Q: How does a protein grip a surface where aspartates and glutamates, which are costly to strip of water, lie among oily side chains? That is the problem at this site on a HAD-IA family hydrolase from Halobacteria.

The target sequence: MRAIWFDLDGTLLHMERDIGDAIAAAFEDVAGDAPDAWVSAYNEGFLERFPDCEPEPYRHGARYATETTDFDGGVEELRDALLRAEVESLAPTPDAADVLGTLADSEHYRVGVLTNGHPEWQREKLAAHGLDQYVDAVVASYEVGHHKPHPAPFERAADRLEAGAYGMVGDSDADVDGAANVGWAATRYEGGTLGDVPAALGWE

The starting minibinder, 83 residues long: HKTTAEVLSYKEKILKEVYGAVKDKEIKAIIKRMFWLANIVKNFGTSPEGFTEFGAKLVEFKYLWRKMARLAKERDGVKVSEN

This is the structural model for those sequences.
Amino acid sequence: MRAIWFDLDGTLLHMERDIGDAIAAAFEDVAGDAPDAWVSAYNEGFLERFPDCEPEPYRHGARYATETTDFDGGVEELRDALLRAEVESLAPTPDAADVLGTLADSEHYRVGVLTNGHPEWQREKLAAHGLDQYVDAVVASYEVGHHKPHPAPFERAADRLEAGAYGMVGDSDADVDGAANVGWAATRYEGGTLGDVPAALGWE
Amino acid sequence: HKTTAEVLSYKEKILKEVYGAVKDKEIKAIIKRMFWLANIVKNFGTSPEGFTEFGAKLVEFKYLWRKMARLAKERDGVKVSEN
Repeated sequence: MRAIWFDLDGTLLHMERDIGDAIAAAFEDVAGDAPDAWVSAYNEGFLERFPDCEPEPYRHGARYATETTDFDGGVEELRDALLRAEVESLAPTPDAADVLGTLADSEHYRVGVLTNGHPEWQREKLAAHGLDQYVDAVVASYEVGHHKPHPAPFERAADRLEAGAYGMVGDSDADVDGAANVGWAATRYEGGTLGDVPAALGWE
Repeated sequence: HKTTAEVLSYKEKILKEVYGAVKDKEIKAIIKRMFWLANIVKNFGTSPEGFTEFGAKLVEFKYLWRKMARLAKERDGVKVSEN
């Protein structure tokens, strides 16, 4: 039995519009306007917390906008609109469902998603695009308080899906280096189709 | 209070100097990746590939900064601040 873990953002799901436009759409939804200053303030507040796994990065971004600009909308309302806007902006990698479905049907593989993010947010993105049905487990970095390439997310993933060998598919050094550092096989996703993932991991 | 973009612009100046000082091809490739990441984070509203989670791009940049700094010292004797 082998477990294959996929990164989410930039590997299984891709944005189809610029993040600034998605953030602006959330502000439009809540307040009927989206001045550049609001979008920039949200982003700065989010970035104050997310890189170090500090709590509630989305709410903090929203609160920072209310504190540093003339945006006077609700923090929870904006947070909810941001999730909707992100989900609506995402599309799956062209062969993601076929690849994940083939692996999920195999008696040789377990399938996981190992992602830097908040667990509820990342699970919602998977579910909204119909990929959750092929995934045996989701591990998000906020569950363990450390982002990839820290070993903790990988250790949690191995604990959640026990296997004789592990592989990581992702688009960043955090995925590839993080996996290598804990003795996993790894392959870098470089765009296009996922293709024959077991072969790319050297398992064929 | 310095914005993320202002911090990254300062760090890019350092990366340019390190790129010129190091010889190792792996370090140079890391620095090229770091320029790409910084560009995405600084221009998040206008980047054609800027709508992956931009927070994850900053996490990768910070990781690569530490990796680059370690390798530059170990392989080419070039000192880089971890900050």

A: It has to suit both kinds of chemistry at once. Every structure and binding effect here is a computed prediction, presumably a reasonable guess, but not a measurement. Each step is compared with the parent sequence, meaning the best design so far.

Q: The binder's loop residue Ser47 grazes target Asp18. Is Ser47His affinity-enhancing, affinity-reducing or affinity-neutral?

A: Affinity-neutral, as predicted. His47 makes backbone hydrogen bonds to target Asp18 and Ile19, but they bring no clear benefit, and serine stays.

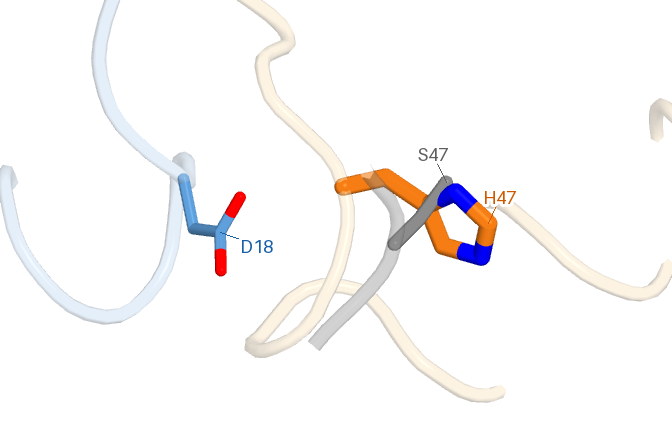
Ser47His beside target Asp18, with the old side chain gray, the new one orange and target residues blue. Each close-up shows one of several predicted models, with close polar atoms joined by dashes; the description keeps to bonds found in a majority of the models.

Q: Leu64, in binder helix 3, rests against target Asp173. Is the binder improved by Leu64Tyr?

A: It appears not; predicted binding hardly changes. Tyr64 adds a hydrogen bond to Asp173, but target Asp177 loses its packing with binder Tyr63 and its salt bridge with binder Lys67. The effects may cancel.

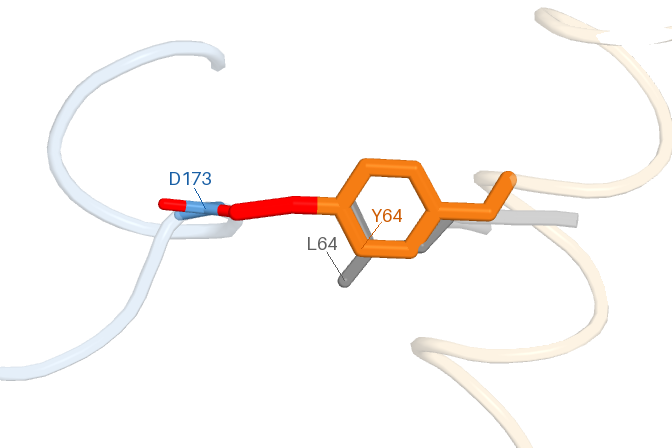
Leu64Tyr beside target Asp173.

Q: Glu53, in the same helix, touches the like-charged target Asp9. Say we engineer in Glu53Ile. Gain, loss or no real change?

A: A predicted loss. The variant has no reliable bound position, so contacts cannot explain it. Perhaps a branched, oily side chain fits this spot poorly, even though it removes a repulsion.

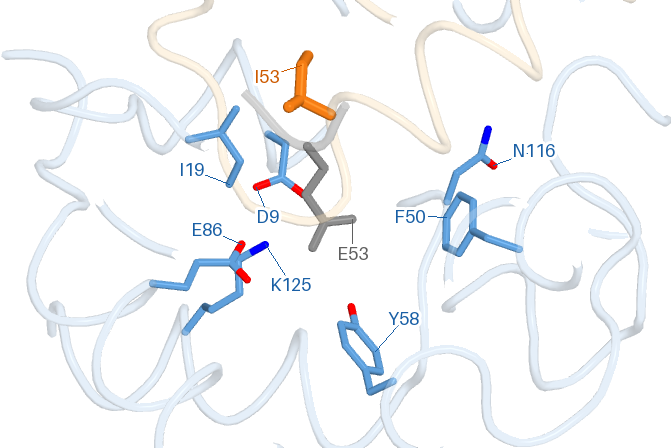
Glu53Ile with target residues including Asp9, Tyr58 and Lys125.

Q: Binder Gly55, also in helix 3, brushes target Phe46, Leu47 and Phe50. Is Gly55Leu a poorer binder than the parent sequence?

A: Yes, it is predicted to be poorer. Its placement is uncertain, but glycine may let the helix approach so closely that leucine has no room.

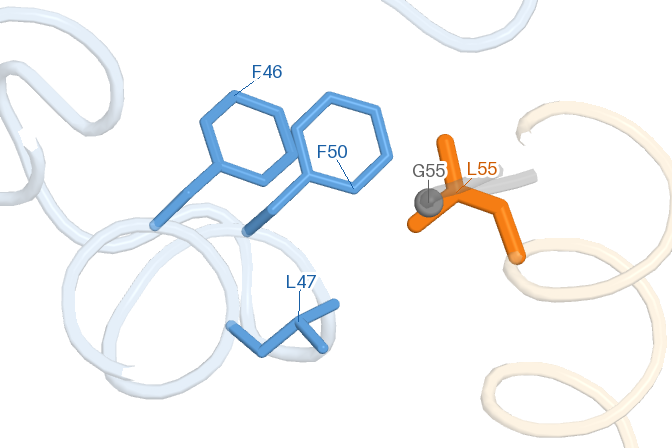
Gly55Leu with target Phe46, Leu47 and Phe50.

Q: Binder Arg33, in helix 2, just reaches target Asp171, and binder Ala56, in helix 3, just reaches target Phe50. Would Arg33Tyr/Ala56Trp be an upgrade?

A: No, a predicted downgrade, with no dependable bound structure. Tryptophan may crowd the interface, or the positive charge may be missed; this step cannot separate the two.

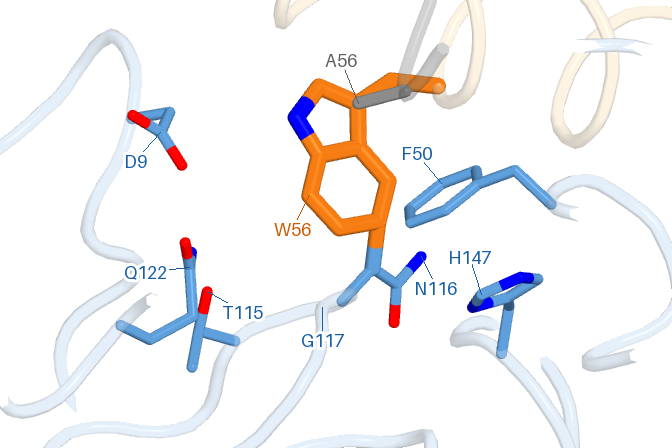
Ala56Trp with target residues including Phe50, Gln122 and His147.

Q: The binder's loop residue Pro48 skims target Asp18, while its Glu60, in helix 3, lies near the like charge of target Asp173. How would you categorise Pro48Ala/Glu60Lys?

A: Strongly affinity-reducing, by the prediction. Lysine near an aspartate sounds attractive, but no trustworthy arrangement emerges to explain the result, and neither mutation can be blamed alone.

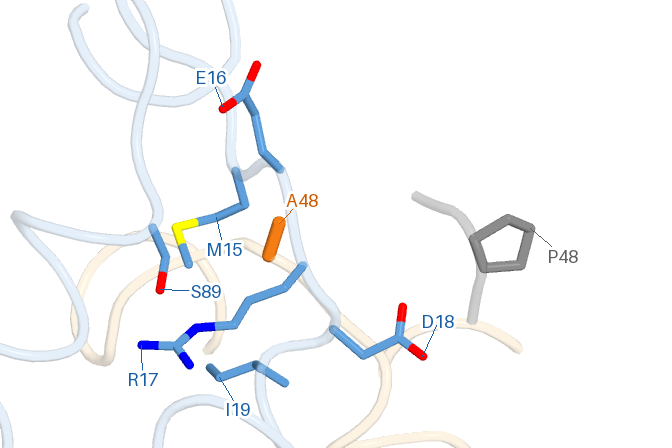
Pro48Ala, overlaid on the earlier pose, near target Glu16, Arg17 and Asp18.

Q: Phe54, in binder helix 3, lies against target Ile19, Asn43 and Leu47. Does Phe54Ala improve the binder?

A: It appears not; modelled binding is about the same. Alanine only grazes Asn43 and Leu47, and binder Phe51 and Glu53 lose their packing with target Glu86 and Asp9, respectively. The contacts do not explain why this costs so little.

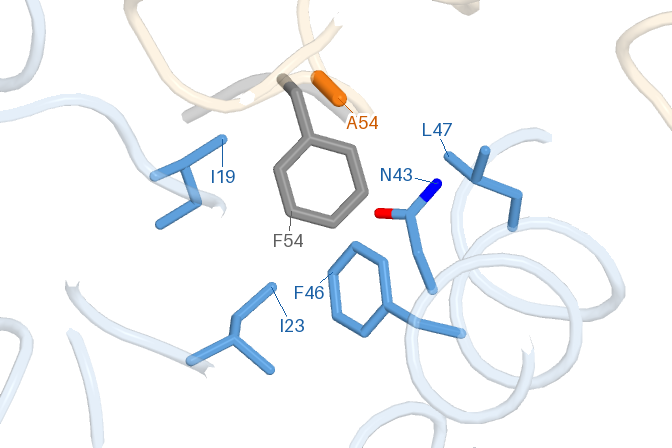
Phe54Ala with target residues including Ile19, Asn43 and Leu47.

Q: Lys2, in a loop at the binder's N-terminus, has no lasting contact with the target. Say we introduce Lys2Tyr. Gain, loss or no real change?

A: No real change is predicted. Tyr2 scarcely reaches target Glu44, so it is probably too peripheral to matter. Binder Phe51 meanwhile trades target Ile19 and Glu86 for Glu16, and binder Phe44 leaves Ile19. The starting design is still the parent sequence.

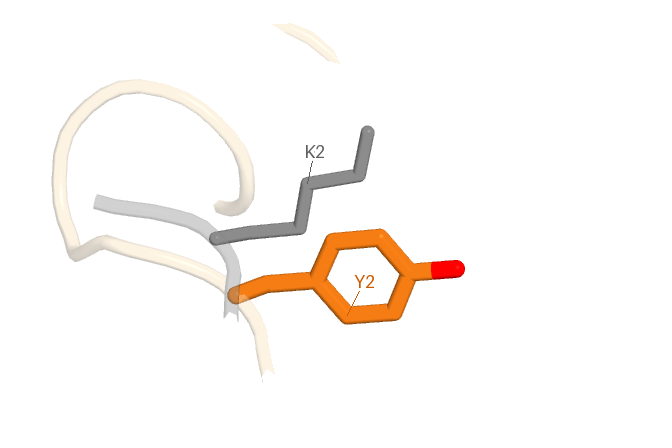
Lys2Tyr, with no target residue close enough to draw.

Q: Back to binder Pro48 and its faint contact with target Asp18. Is Pro48Arg a poorer binder than the parent sequence?

A: No, it is predicted to be better, and it becomes the parent sequence. Arg48 lies along target Glu16, Arg17 and Asp18, forming a salt bridge with Asp18 and a hydrogen bond to the Glu16 backbone. A long, positive side chain seems to suit this acidic loop. Binder Gly45 also gains a backbone hydrogen bond with target Gly20.

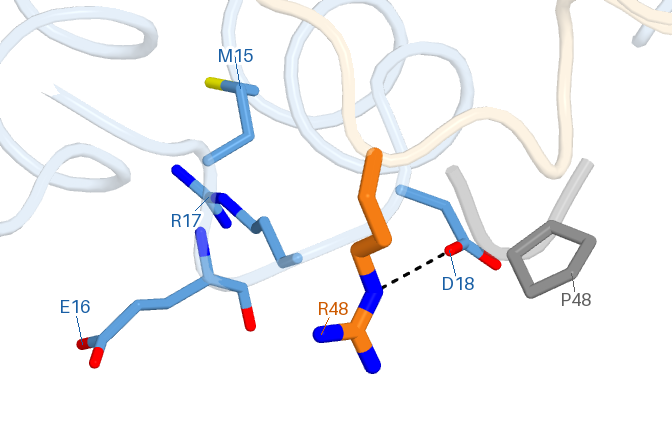
Pro48Arg with target Met15, Glu16, Arg17 and Asp18.

Q: Phe44, in the same binder loop, now sits against target Val39, Ser40 and Asn43. Suppose someone swaps in Phe44Pro. Is that an upgrade?

A: No, a computed downgrade. Pro44 bonds to the backbone of target Gly20, but binder Gly45 stops doing so. That exchange probably leaves nothing to repay the loss of the ring's packing.

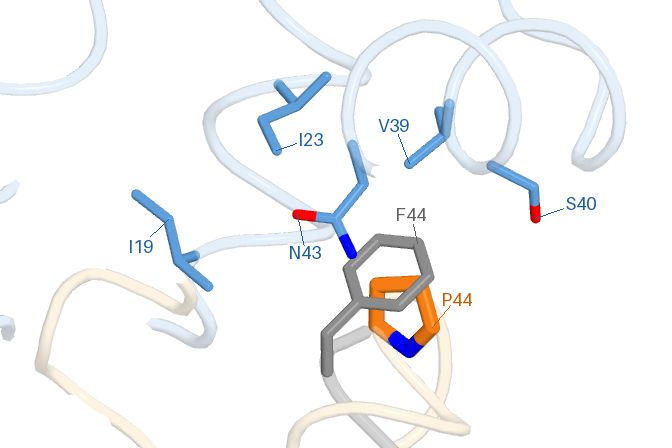
Phe44Pro with target residues including Val39, Ser40 and Asn43.

Q: Binder Ser47 now shares a backbone hydrogen bond with target Ile19. Does Ser47Asp enhance affinity, reduce it or leave it alone?

A: It reduces predicted affinity. Asp47 only brushes target Asp18 and Ile19, and the bond to target Gly20 goes. Binder Arg48 gains a backbone bond with target Met15 but no longer nestles against Arg17 and Asp18. An added negative charge near Asp18 plausibly unsettles the loop.

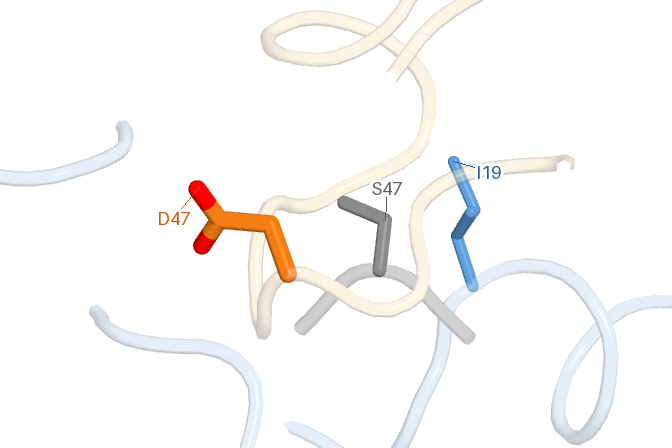
Ser47Asp beside target Ile19.

Q: The binder's loop residue Gly50 lightly touches target Met15, Ile19 and Glu86. Say we build in Gly50Lys. Gain, loss or no real change?

A: A large predicted loss. The binder shifts, Lys50 finds no stable partner, and the loop's hydrogen bonds to target Glu16, Ile19 and Gly20 disappear. Glycine's small size or backbone freedom is probably needed here.

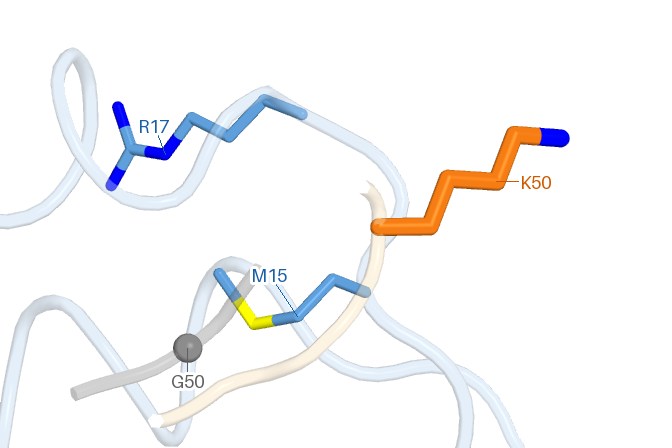
Gly50Lys with target Met15 and Arg17.

Q: Binder Gly45 and Ser47 bond backbone to backbone with target Gly20 and Ile19, respectively. Is Gly45Lys/Ser47Lys a poorer binder than the parent sequence?

A: No, it is predicted to be far better, and both mutations carry forward. The two backbone bonds persist, while Lys45 also packs against target Gly20 and Val39 and hydrogen-bonds to Ser40. Binder Phe44 and Arg48 each give up a little packing. The new contacts and extra positive charge on an acidic surface may both help, though neither lysine can be credited alone.

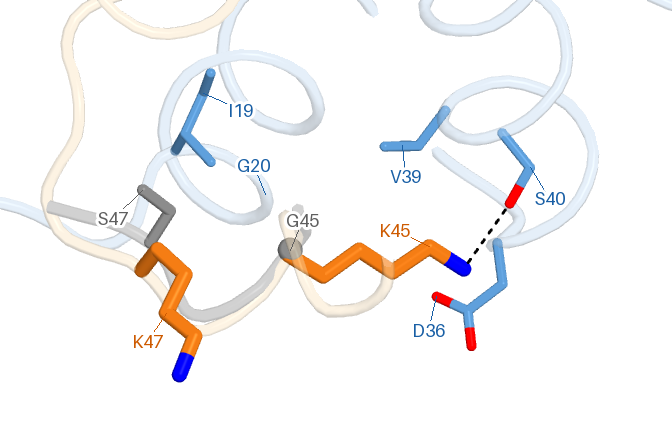
Gly45Lys/Ser47Lys with target Ile19, Gly20, Asp36, Val39 and Ser40.

Q: Phe51, in binder helix 3, now sits among target Ile19, Ala22, Ile23, Leu82 and Glu86. Would Phe51His be an upgrade?

A: No, a modelled downgrade. His51 keeps Ile19 but otherwise moves to target Tyr42, Phe46 and Tyr58, hydrogen-bonding to Tyr42. Binder Thr4 and Phe54 both lose their hold on target Leu47. The more polar ring likely suits phenylalanine's largely oily pocket less well.

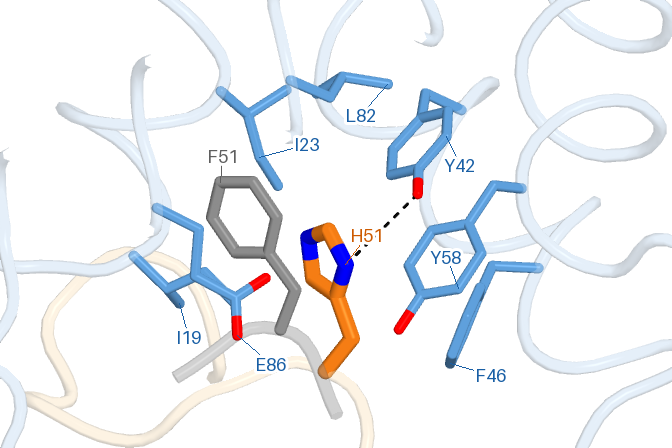
Phe51His with target residues including Ile19, Tyr42, Phe46 and Tyr58.

Q: Glu49, in the binder loop, makes glancing contact with target Met15 and Ile19. How would you categorise Glu49Val?

A: Affinity-enhancing in the prediction, so it is kept. Val49 packs against Ile19, and binder Phe51 gains contact with Met15. Better nonpolar packing and less negative charge may both contribute.

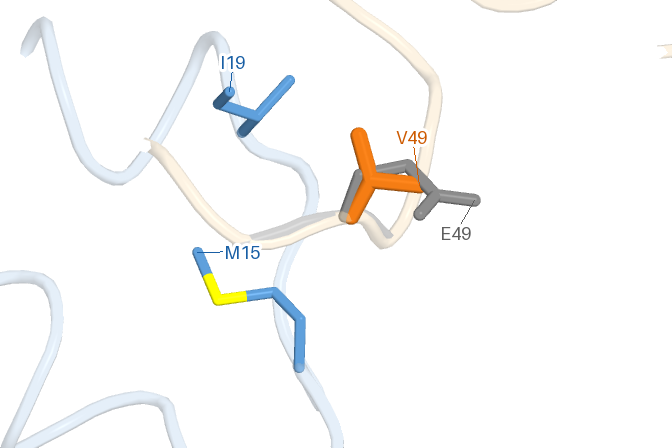
Glu49Val with target Met15 and Ile19.

Q: Which design comes out best overall?

A: The one carrying Gly45Lys/Ser47Lys/Pro48Arg/Glu49Val, which is predicted to bind far better than the start, with a confidently modelled interface.

Its sequence: HKTTAEVLSYKEKILKEVYGAVKDKEIKAIIKRMFWLANIVKNFKTKRVGFTEFGAKLVEFKYLWRKMARLAKERDGVKVSEN

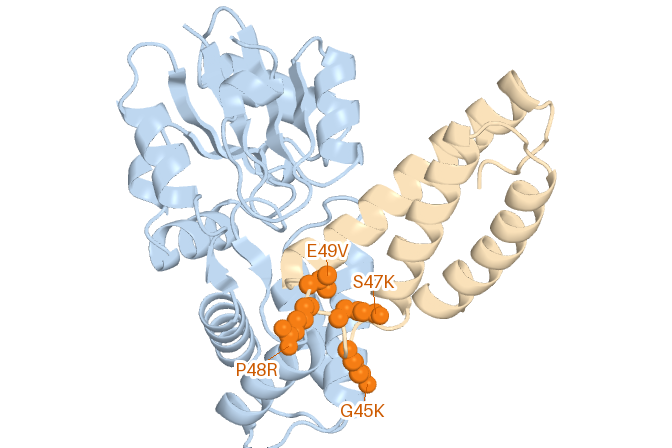
The final complex, with the target pale blue, the binder pale orange and side chains that differ from the start as orange spheres.

Q: So what does this target want from a binder?

A: The predictions favor a binder loop that bonds to the backbone of target Ile19 and Gly20 and carries long, positive side chains: Arg48 facing target Asp18, and Lys45 and Lys47 as a pair. They also favor nonpolar side chains around target Ile19, supplied by binder Phe44, Val49 and Phe51. Along helix 3, binder Leu58 and Val59 cover the patch around target Pro51, and binder Tyr63 and Lys67 engage target Asp177, though no step tests those four. The ring of binder Phe54 seems dispensable, at least in the starting design.

On the binder, the predictions argue against proline at 44, an acid at 47, histidine at 51, isoleucine at 53 and bulk in place of Gly50 or Gly55. Even on this acidic surface, they favor positive charge only where it fits.